# Fitting an antibody to a dehydratase surface

The surface this antibody Fv covers on 3-hydroxyacyl-ACP dehydratase from Vibrio taketomensis is mostly β-strand, bordered by loops and part of a helix. It offers exposed backbone, small polar side chains, a hydrophobic patch and several charged groups.

Target sequence: MIRQLPLVTQVTRDEQICTLSMLIQPTLKYFRGHFDEFPILPGVVQLDWALHYAQDVFEQSFELCGMEVVKYQCPISPNTELLLELVWYRELNKLSFRYFDSQVSYSQGKVKLK

Starting antibody: VH: QVQLQQSRAELARPGASVKMSCKASGYSFSLYNMQWVKQRPGQALEWIGYIFAALNTTKNNQKFKDKATLTADKSSSTAYMQLSSLTSDDSAVYYCARVGVRDGYWGQGTTLTVSS VL: DIVLTQSPAILSVTPGDSVSLSCRASQSVRNYLHWYQQRSHESPRLLITYASNLASGIPSRFSGNGSGTDFTLNINSVETEDFGMYFCQQVSRTPYTFGGGTKLEIK

Predicted starting complex, target first:
Amino acid sequence: MIRQLPLVTQVTRDEQICTLSMLIQPTLKYFRGHFDEFPILPGVVQLDWALHYAQDVFEQSFELCGMEVVKYQCPISPNTELLLELVWYRELNKLSFRYFDSQVSYSQGKVKLK
Amino acid sequence: QVQLQQSRAELARPGASVKMSCKASGYSFSLYNMQWVKQRPGQALEWIGYIFAALNTTKNNQKFKDKATLTADKSSSTAYMQLSSLTSDDSAVYYCARVGVRDGYWGQGTTLTVSS
Amino acid sequence: DIVLTQSPAILSVTPGDSVSLSCRASQSVRNYLHWYQQRSHESPRLLITYASNLASGIPSRFSGNGSGTDFTLNINSVETEDFGMYFCQQVSRTPYTFGGGTKLEIK
């Protein structure tokens, strides 16, 4: 029910693009109930965070009405430092998100908004 | 401890180019943008642009589009700014900065003097 | 480009006074505004991020408020080390412009 969020350390914003630098702290509740030796950030949480920050940054109430492409290439572990890039294609009613760092692409997706 | 160490003061002639550096330490260099700022003596701060090393992307103030070229070397955690076609209007102190949600770090500044 | 207008240009005070510095944006920047201090011959120092967040290591006599186009930096009980220039910067959209500054000087 109650959303927990990563530690955002920088926000780089320009028009319809926003990039958030973040630390995925190990104290997040989403790491509970996983295998202790390999806790990973659930894909649904990654999508939820992308929508949450997109609504804040772009000042829109977004309702998801479809997923076009969502890929989870690498697991996100506790203590990962990474970037979340958000691109709002306003005229197409779509949001693109990507979790990555300088060497790894963790996940990406494009979702259709109402 | 985060540190931004900038290169030494430069003296240049009109028409020349200079390349100054900003070496970062104490944080994950590629995961943050690095901003560049100009300040002429007694004047306000003027934003030049940023570089995002992880994306290898830059964003420049249109005013500096043909003046300043921003690059970065991830392996040495160093950002660079090249100023071309120098004029006396380019005489200023130039800063690099990394500004986050709760922290801000500025280099000590590099003074450029352009004189005939 | 978003223009930031700071007022007053010069503010003369004695230590112990409380002051407010204004920054007004030509269009809404929501809370995407930072405040900096710059003492003579020094690099800028981050004071406030996102209109109201006190930066790490900054004394609590500094505070910020505002949203949209009107922003205020407050200094409660000015100390001698507080004299210098104060700049606002918007980070809502590029170019991330600065205001012209307010000089805080001893009366």
């Amino acid at each position: 029910m109650i959303r927990q969020l990563p530690l955002v350390t920088q926000v780089t914003r320009d028009e319809q693009i926003c990039t958030l630098s973040m630390l995925i702290q190990p104290t997040l509740k989403y790491f509970r109930g996983h295998f202790d030796e390999f806790p990973i950030l659930p894909g649904v949480v990654q999508l939820d965070w992308a929508l949450h920050y997109a609504q804040d940054v772009f000042e829109q109430s977004f309702e998801l009405c479809g997923m076009e492409v969502v890929k989870y290439q690498c697991p996100i572990s506790p203590n990962t430092e990474l970037l979340l890039e958000l691109v709002w294609y306003r005229e197409l009613n779509k949001l693109s998100f990507r979790y990555f760092d300088s060497q790894v692409s963790y996940s990406q997706g494009k979702v259709k908004l109402k | 401890q985060v540190q931004l160490q900038q290169s030494r003061a430069e003296l240049a002639r009109p028409g020349a180019s200079v390349k100054m550096s900003c070496k970062a330490s104490g944080y994950s260099f590629s995961l943050y943008n690095m901003q560049w700022v100009k300040q002429r003596p007694g004047q306000a701060l003027e934003w030049i642009g940023y570089i995002f090393a992880a994306l290898n992307t830059t964003k420049n103030n249109q005013k500096f589009k043909d003046k300043a070229t921003l690059t970065a070397d991830k392996s040495s955690s160093t950002a660079y700014m090249q100023l071309s076609s120098l004029t006396s209007d380019d005489s200023a102190v130039y800063y690099c900065a990394r500004v986050g949600v709760r922290d801000g770090y500025w280099g000590q500044g590099t003074t450029l003097t352009v004189s005939s | 480009d978003i223009v930031l207008t700071q007022s007053p240009a010069i503010l003369s005070v004695t230590p112990g006074d409380s002051v407010s510095l204004s920054c007004r944006a030509s269009q809404s920047v929501r809370n995407y505004l930072h405040w900096y201090q710059q003492r003579s011959h020094e690099s800028p120092r981050l004071l406030i991020t996102y209109a109201s967040n006190l930066a790490s290591g900054i004394p609590s006599r500094f505070s910020g408020n505002g949203s949209g186009t009107d922003f205020t930096l407050n200094i409660n009980s000015v100390e001698t080390e507080d004299f210098g220039m104060y700049f606002c910067q918007q980070v809502s959209r590029t170019p991330y412009t600065f205001g012209g500054g307010t000089k805080l000087e001893i009366k």

All structures and outcomes here are computed, and none has been checked by experiment. Numbering is sequential along each chain. Antibody residues are marked heavy or light, and unmarked residues belong to the target. Each mutant is built from and compared with the working design, the best so far.

## Heavy A54W, L55M, V99Y

Heavy A54W, L55M and V99Y make the predicted hold far looser. Beforehand, heavy Ala54 rests against Ser102, heavy Leu55 meets Phe100, and the heavy Val99 backbone hydrogen-bonds to Gln10. The mutant cannot be placed reliably, so crowding by the new rings is only a guess.

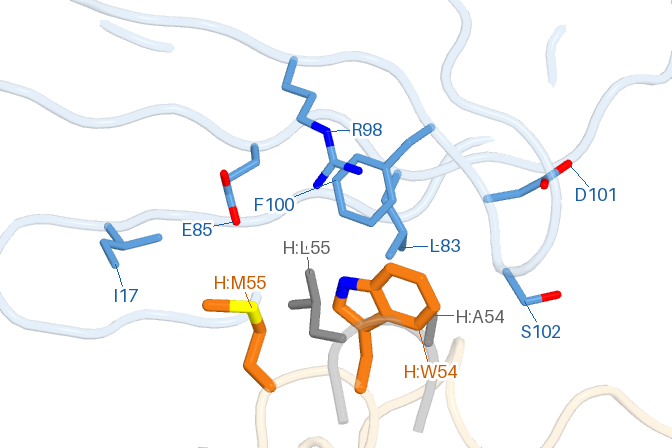
Heavy A54W and L55M near Phe100 and Ser102, with old side chains gray, new ones orange and target residues blue. These views use one predicted model apiece and draw its polar contacts as dashes; the text follows the consensus of the predictions, so the two can differ.

## Heavy F52W; light Y32L, V91T, Y96N

Consider heavy F52W with light Y32L, V91T and Y96N, which greatly worsens predicted binding. Originally, heavy Phe52 lies across Thr12, Thr19 and Leu83, while light Tyr32 and Tyr96 hold Arg13. No dependable pose emerges to show which mutation matters.

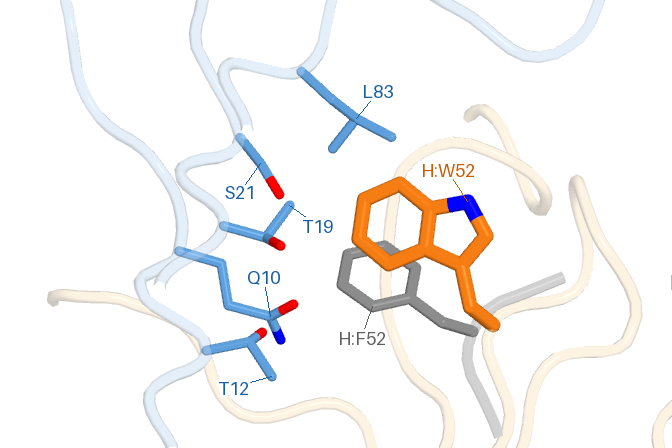
Heavy F52W, overlaid on the earlier pose, near Thr12, Thr19 and Leu83.

## Heavy R98K; light R30E, Y50T, T94L

Once heavy R98K and light R30E, Y50T and T94L are in, expected affinity is much lower. Reversing the charge at light 30 trades salt bridges with Asp56 and Glu59 for one with Arg13, and probably repels Glu59. Light Leu94 also loses threonine's hydrogen bonds to Asp14.

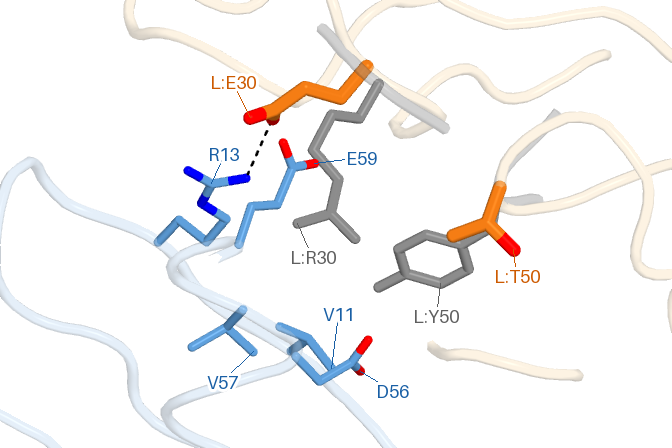
Light R30E and Y50T near Val11, Arg13, Asp56 and Glu59.

## Heavy Y32H, L55V; light Y32F

Modelled binding after heavy Y32H and L55V with light Y32F moves sharply downward. In the working design, heavy Tyr32 hydrogen-bonds to Thr9 and lies against Gln10 and Ser21. Histidine may not reach as far, but the mutant's placement is uncertain.

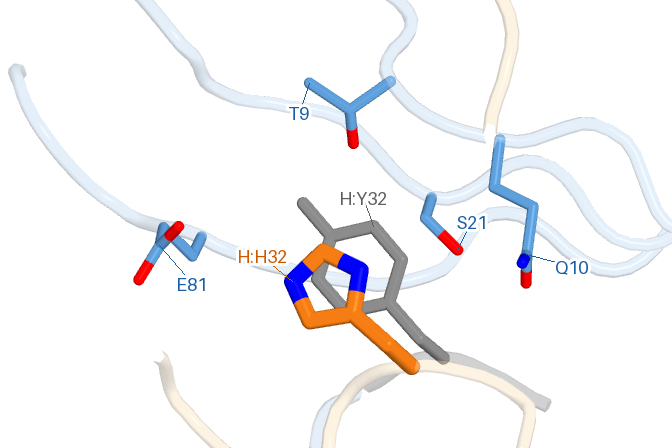
Heavy Y32H, overlaid on the earlier pose, near Thr9, Gln10 and Ser21.

## Heavy S30K, N33L; light S92Q

Heavy S30K and N33L with light S92Q loosen the predicted hold. Side-chain hydrogen bonds from heavy Ser30 to Ser102, and from heavy Asn33 to Gln10 and Thr12, give way to simple packing. Light Gln92 gains a bond to Arg13, apparently too little compensation.

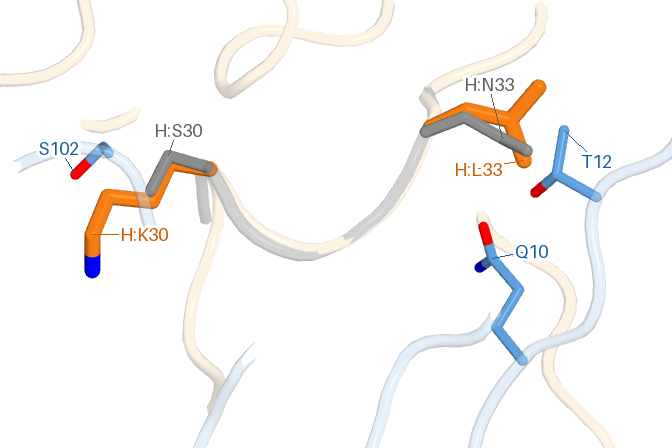
Heavy N33L and S30K near Gln10, Thr12 and Ser102.

## Heavy F52Q, L55Y; light Y32E, Y96L

Consider heavy F52Q and L55Y with light Y32E and Y96L, predicted to bind far worse. Rings that met Leu83 and Arg13 are removed together. Lost packing is plausible, though no trustworthy structure confirms it.

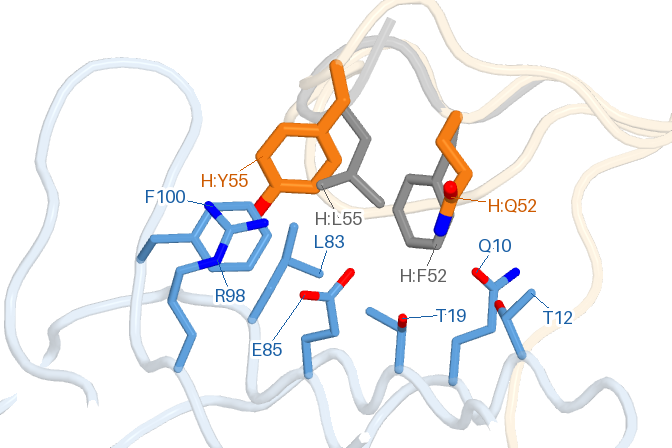
Heavy L55Y and F52Q, overlaid on the earlier pose, near Leu83 and Phe100.

## Heavy N33R; light S92E, R93I

With heavy N33R and light S92E and R93I, computed affinity is far lower. The original light residues only graze the target, whereas heavy Asn33 bonds to Gln10 and Thr12. Arginine may be too long there, but the pose is unresolved.

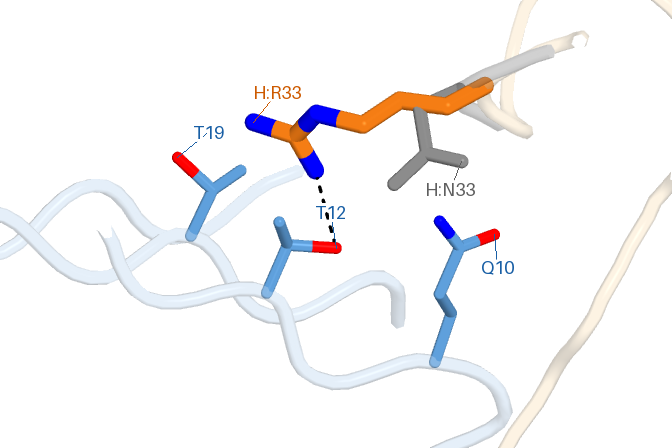
Heavy N33R near Gln10, Thr12 and Thr19.

## Heavy L31K, V99Y; light Y32F

Predicted binding after heavy L31K and V99Y with light Y32F falls steeply. Heavy Leu31 normally nestles among Glu81, Leu83 and Asp101. Lysine might seem suited to those acids, but without a reliable pose its effect cannot be separated from its companions'.

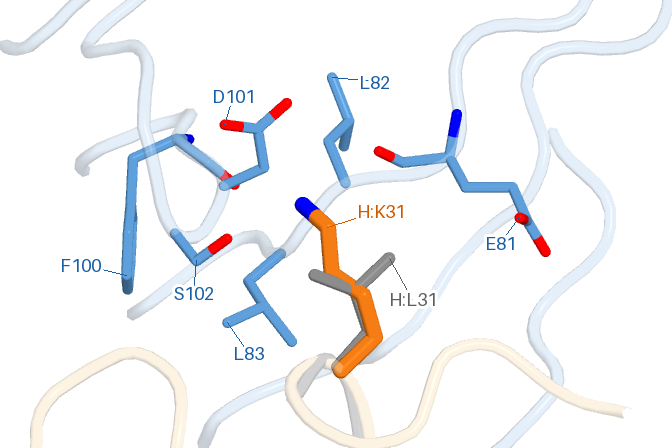
Heavy L31K, overlaid on the earlier pose, near Glu81, Leu83 and Asp101.

## Heavy Y32L; light R30N, T94N, Y96M

Heavy Y32L with light R30N, T94N and Y96M leaves the modelled hold much looser. The mutated positions lose hydrogen bonds to Thr9, Arg13 and Asp14 and salt bridges to Asp56 and Glu59. The antibody shifts, suggesting that these polar contacts help position it.

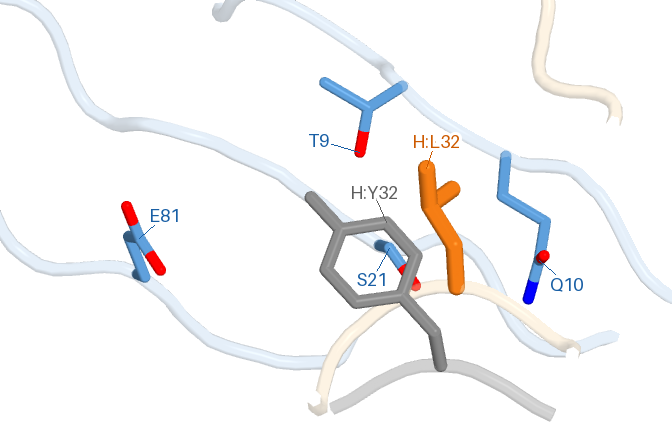
Heavy Y32L near Thr9, Gln10 and Ser21.

## Heavy L31Y; light R30H, Y96F

Consider heavy L31Y with light R30H and Y96F, which severely weakens computed binding. The antibody moves: heavy 31 leaves the Leu83 patch for Cys74 and Pro75, and light 30 abandons its acidic partners for Ile17 and Thr19.

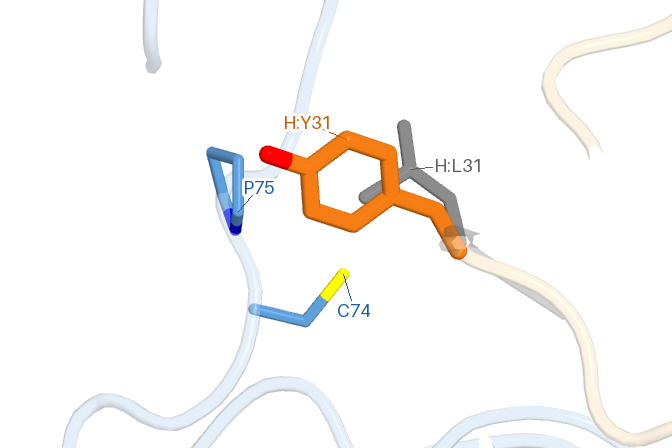
Heavy L31Y near Cys74 and Pro75, with the old antibody overlaid on the new pose.

## Heavy N33D, T57R; light Y96W

Once heavy N33D and T57R and light Y96W are in, predicted affinity is higher. Heavy Asp33, nearly asparagine's shape, keeps the bonds to Gln10 and Thr12. Heavy Arg57 reaches Glu85 for a salt bridge where threonine had no steady partner. Light Trp96 exchanges a bond to the Arg13 backbone for packing against Thr12. Any of these could help, and all three enter the working design.

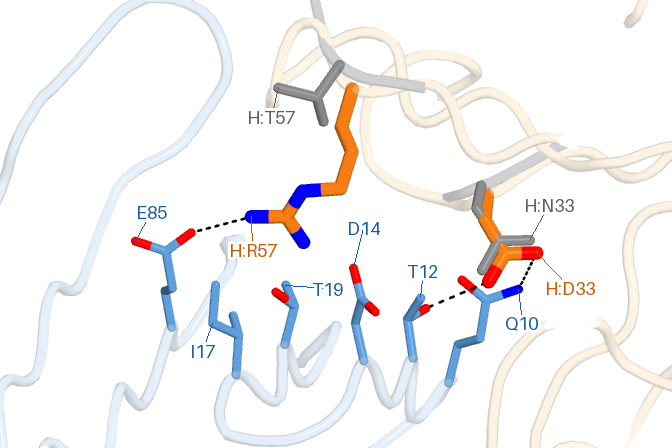
Heavy N33D and T57R near Gln10, Thr12 and Glu85.

## Heavy Y32L, F52L, R57K

Modelled binding after heavy Y32L, F52L and R57K drops sharply. Heavy Leu32 loses the Thr9 hydrogen bond, and heavy Leu52 merely brushes the patch phenylalanine covered. Heavy Lys57 keeps the charge but loses the Glu85 bridge, perhaps through shorter reach.

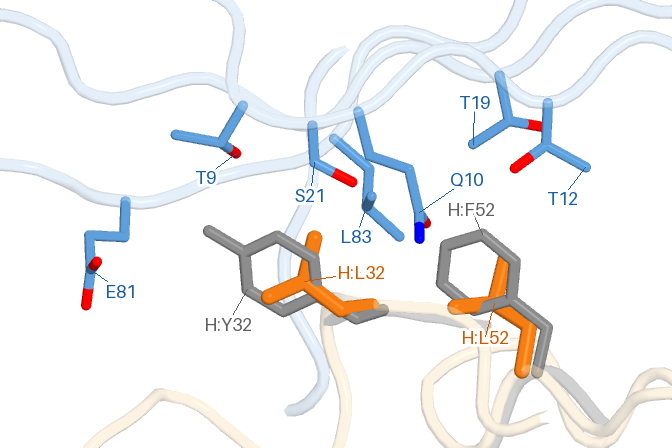
Heavy Y32L and F52L near Thr9, Thr19 and Leu83.

## Heavy S30T, L31H, Y50S; light V91Y

Heavy S30T, L31H and Y50S with light V91Y greatly loosen the expected hold. The replaced heavy residues contact Ser102, Leu83 and Thr12, respectively. The mutant has no convincing placement, so the cause stays open.

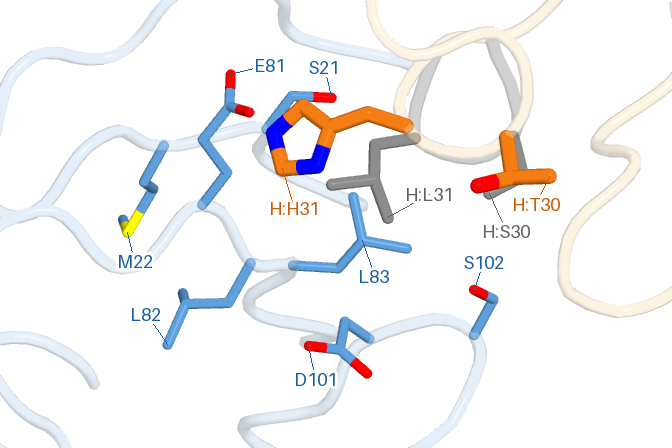
Heavy L31H and S30T, overlaid on the earlier pose, near Leu83 and Ser102.

## Light R30L, N31K, Y32F, S92N

Consider light R30L, N31K, Y32F and S92N, which together improve predicted binding. Light Leu30 gives up arginine's salt bridges but removes a positive charge beside Arg13, while light Lys31 takes over the Asp56 bridge. Light Phe32 loses a hydrogen bond to Arg13 yet extends its packing to Val11 and Val57. Light Asn92 bonds to Arg13 and pairs backbones with Glu15. Charge placement and nonpolar packing may both contribute, and all four mutations join the working design.

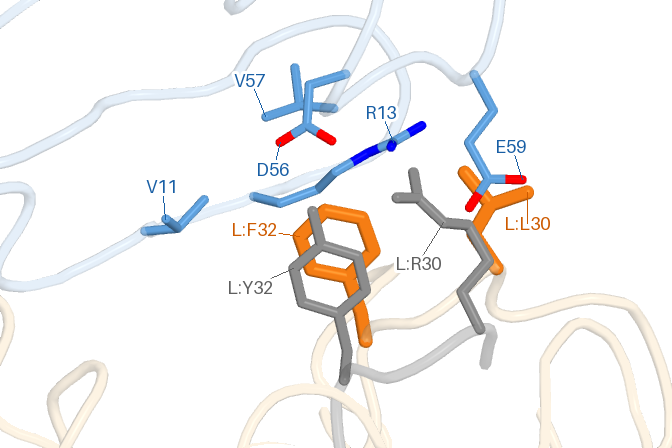
Light R30L and Y32F near Val11, Arg13, Val57 and Glu59.

## Heavy R102Y; light N53R, L54S

Computed binding after heavy R102Y with light N53R and L54S stays about level. Heavy Tyr102 gains contact with Leu7, but light Phe32 loses Val11, and neither mutated light position engages the target before or after. The working design is unchanged.

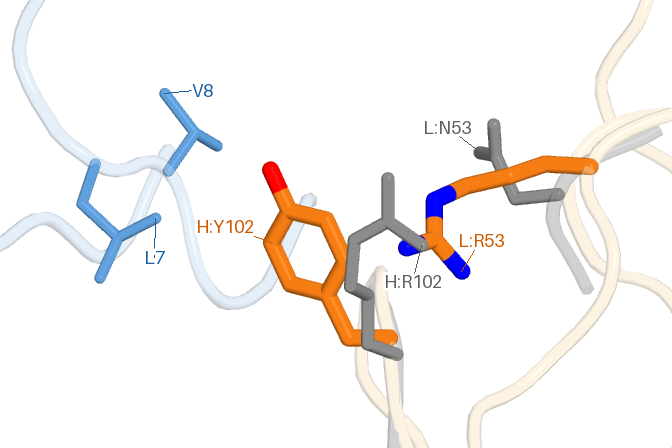
Heavy R102Y and light N53R, shown with Leu7 and Val8.

## Heavy L31E, D33T, V99I; light L30T

Heavy L31E, D33T and V99I with light L30T loosen the predicted hold. Heavy Glu31 gains hydrogen bonds to Ser102 but, unlike leucine, probably repels Asp101. Heavy Thr33 also loses aspartate's bond to Thr12.

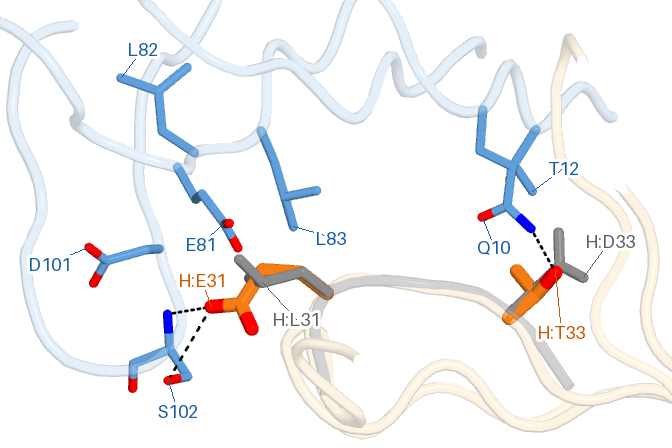
Heavy L31E and D33T near Thr12, Asp101 and Ser102.

## Heavy Y50H, V101F; light L30H, F32E

Consider heavy Y50H and V101F with light L30H and F32E, expected to bind far worse. Heavy Phe101 keeps the backbone pairing with Thr9 but loses valine's packing against Val8 and Gln10, and heavy His50 scarcely reaches Thr12. Light Glu32 bridges to Arg13, seemingly a poor trade for the ring's packing.

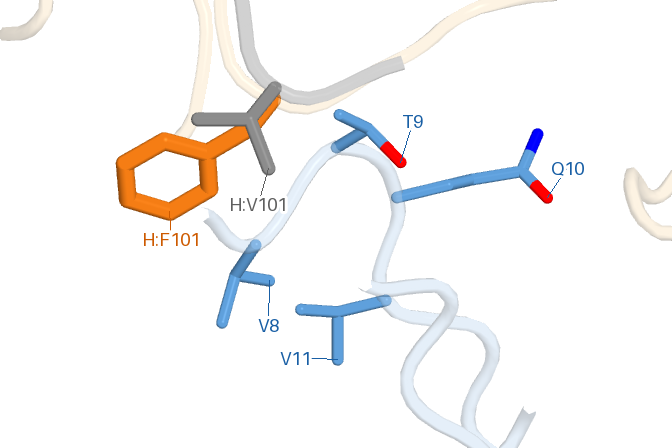
Heavy V101F near Val8, Thr9 and Gln10.

## Heavy D33Q, Y50A, G100L; light F32E

With heavy D33Q, Y50A and G100L and light F32E, modelled affinity is much lower. Heavy 33 and 50 both release Thr12, and light 32 loses Val11 and Val57. Heavy Leu100 adds packing against Thr9 and Gln10, apparently not enough.

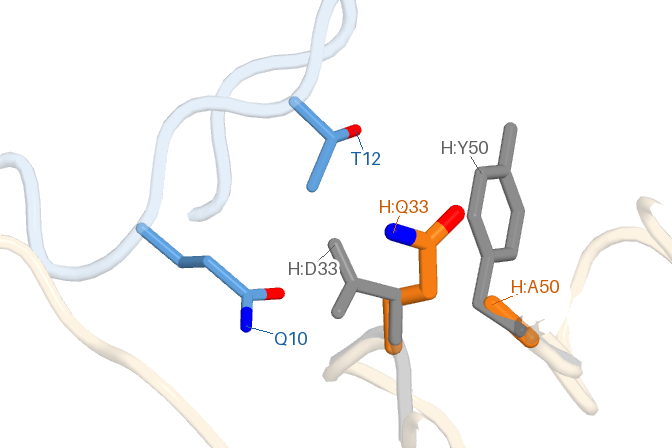
Heavy D33Q and Y50A near Gln10 and Thr12.

## What the predictions favor

The best design overall carries heavy N33D and T57R with light R30L, N31K, Y32F, S92N and Y96W. It is predicted to bind better than the start, with a confidently modelled interface.

Final antibody: VH: QVQLQQSRAELARPGASVKMSCKASGYSFSLYDMQWVKQRPGQALEWIGYIFAALNRTKNNQKFKDKATLTADKSSSTAYMQLSSLTSDDSAVYYCARVGVRDGYWGQGTTLTVSS VL: DIVLTQSPAILSVTPGDSVSLSCRASQSVLKFLHWYQQRSHESPRLLITYASNLASGIPSRFSGNGSGTDFTLNINSVETEDFGMYFCQQVNRTPWTFGGGTKLEIK

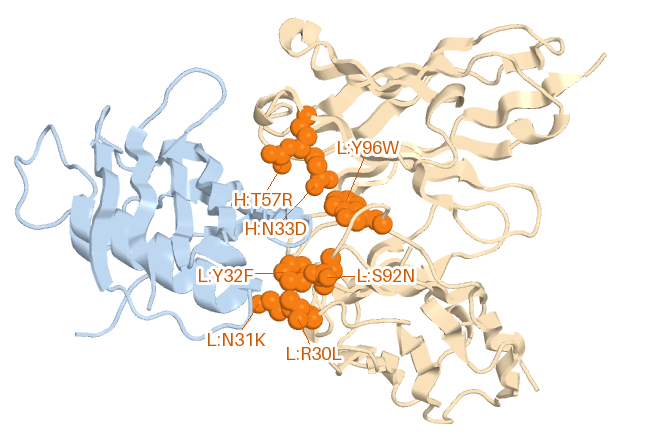
The final complex, with target pale blue, antibody pale orange and mutated side chains as orange spheres.

Along the target strand from Val8 to Asp14, the predictions favor close packing combined with hydrogen bonds: tyrosine at heavy 32 and 50, a short polar residue such as aspartate at heavy 33, valine at heavy 101, threonine at light 94 and tryptophan at light 96. The Leu83 patch suits leucine at heavy 31 and 55 and phenylalanine at heavy 52.

Around the rim, they favor heavy Arg57, heavy Lys59 and light Lys31 facing Glu85, Asp14 and Asp56, respectively, with uncharged light Leu30, Phe32 and Asn92 near Arg13. They disfavor trading contact rings for smaller side chains, enlarging heavy 33 and placing like charges together. Because mutations always come in groups here, each single-position preference remains an inference.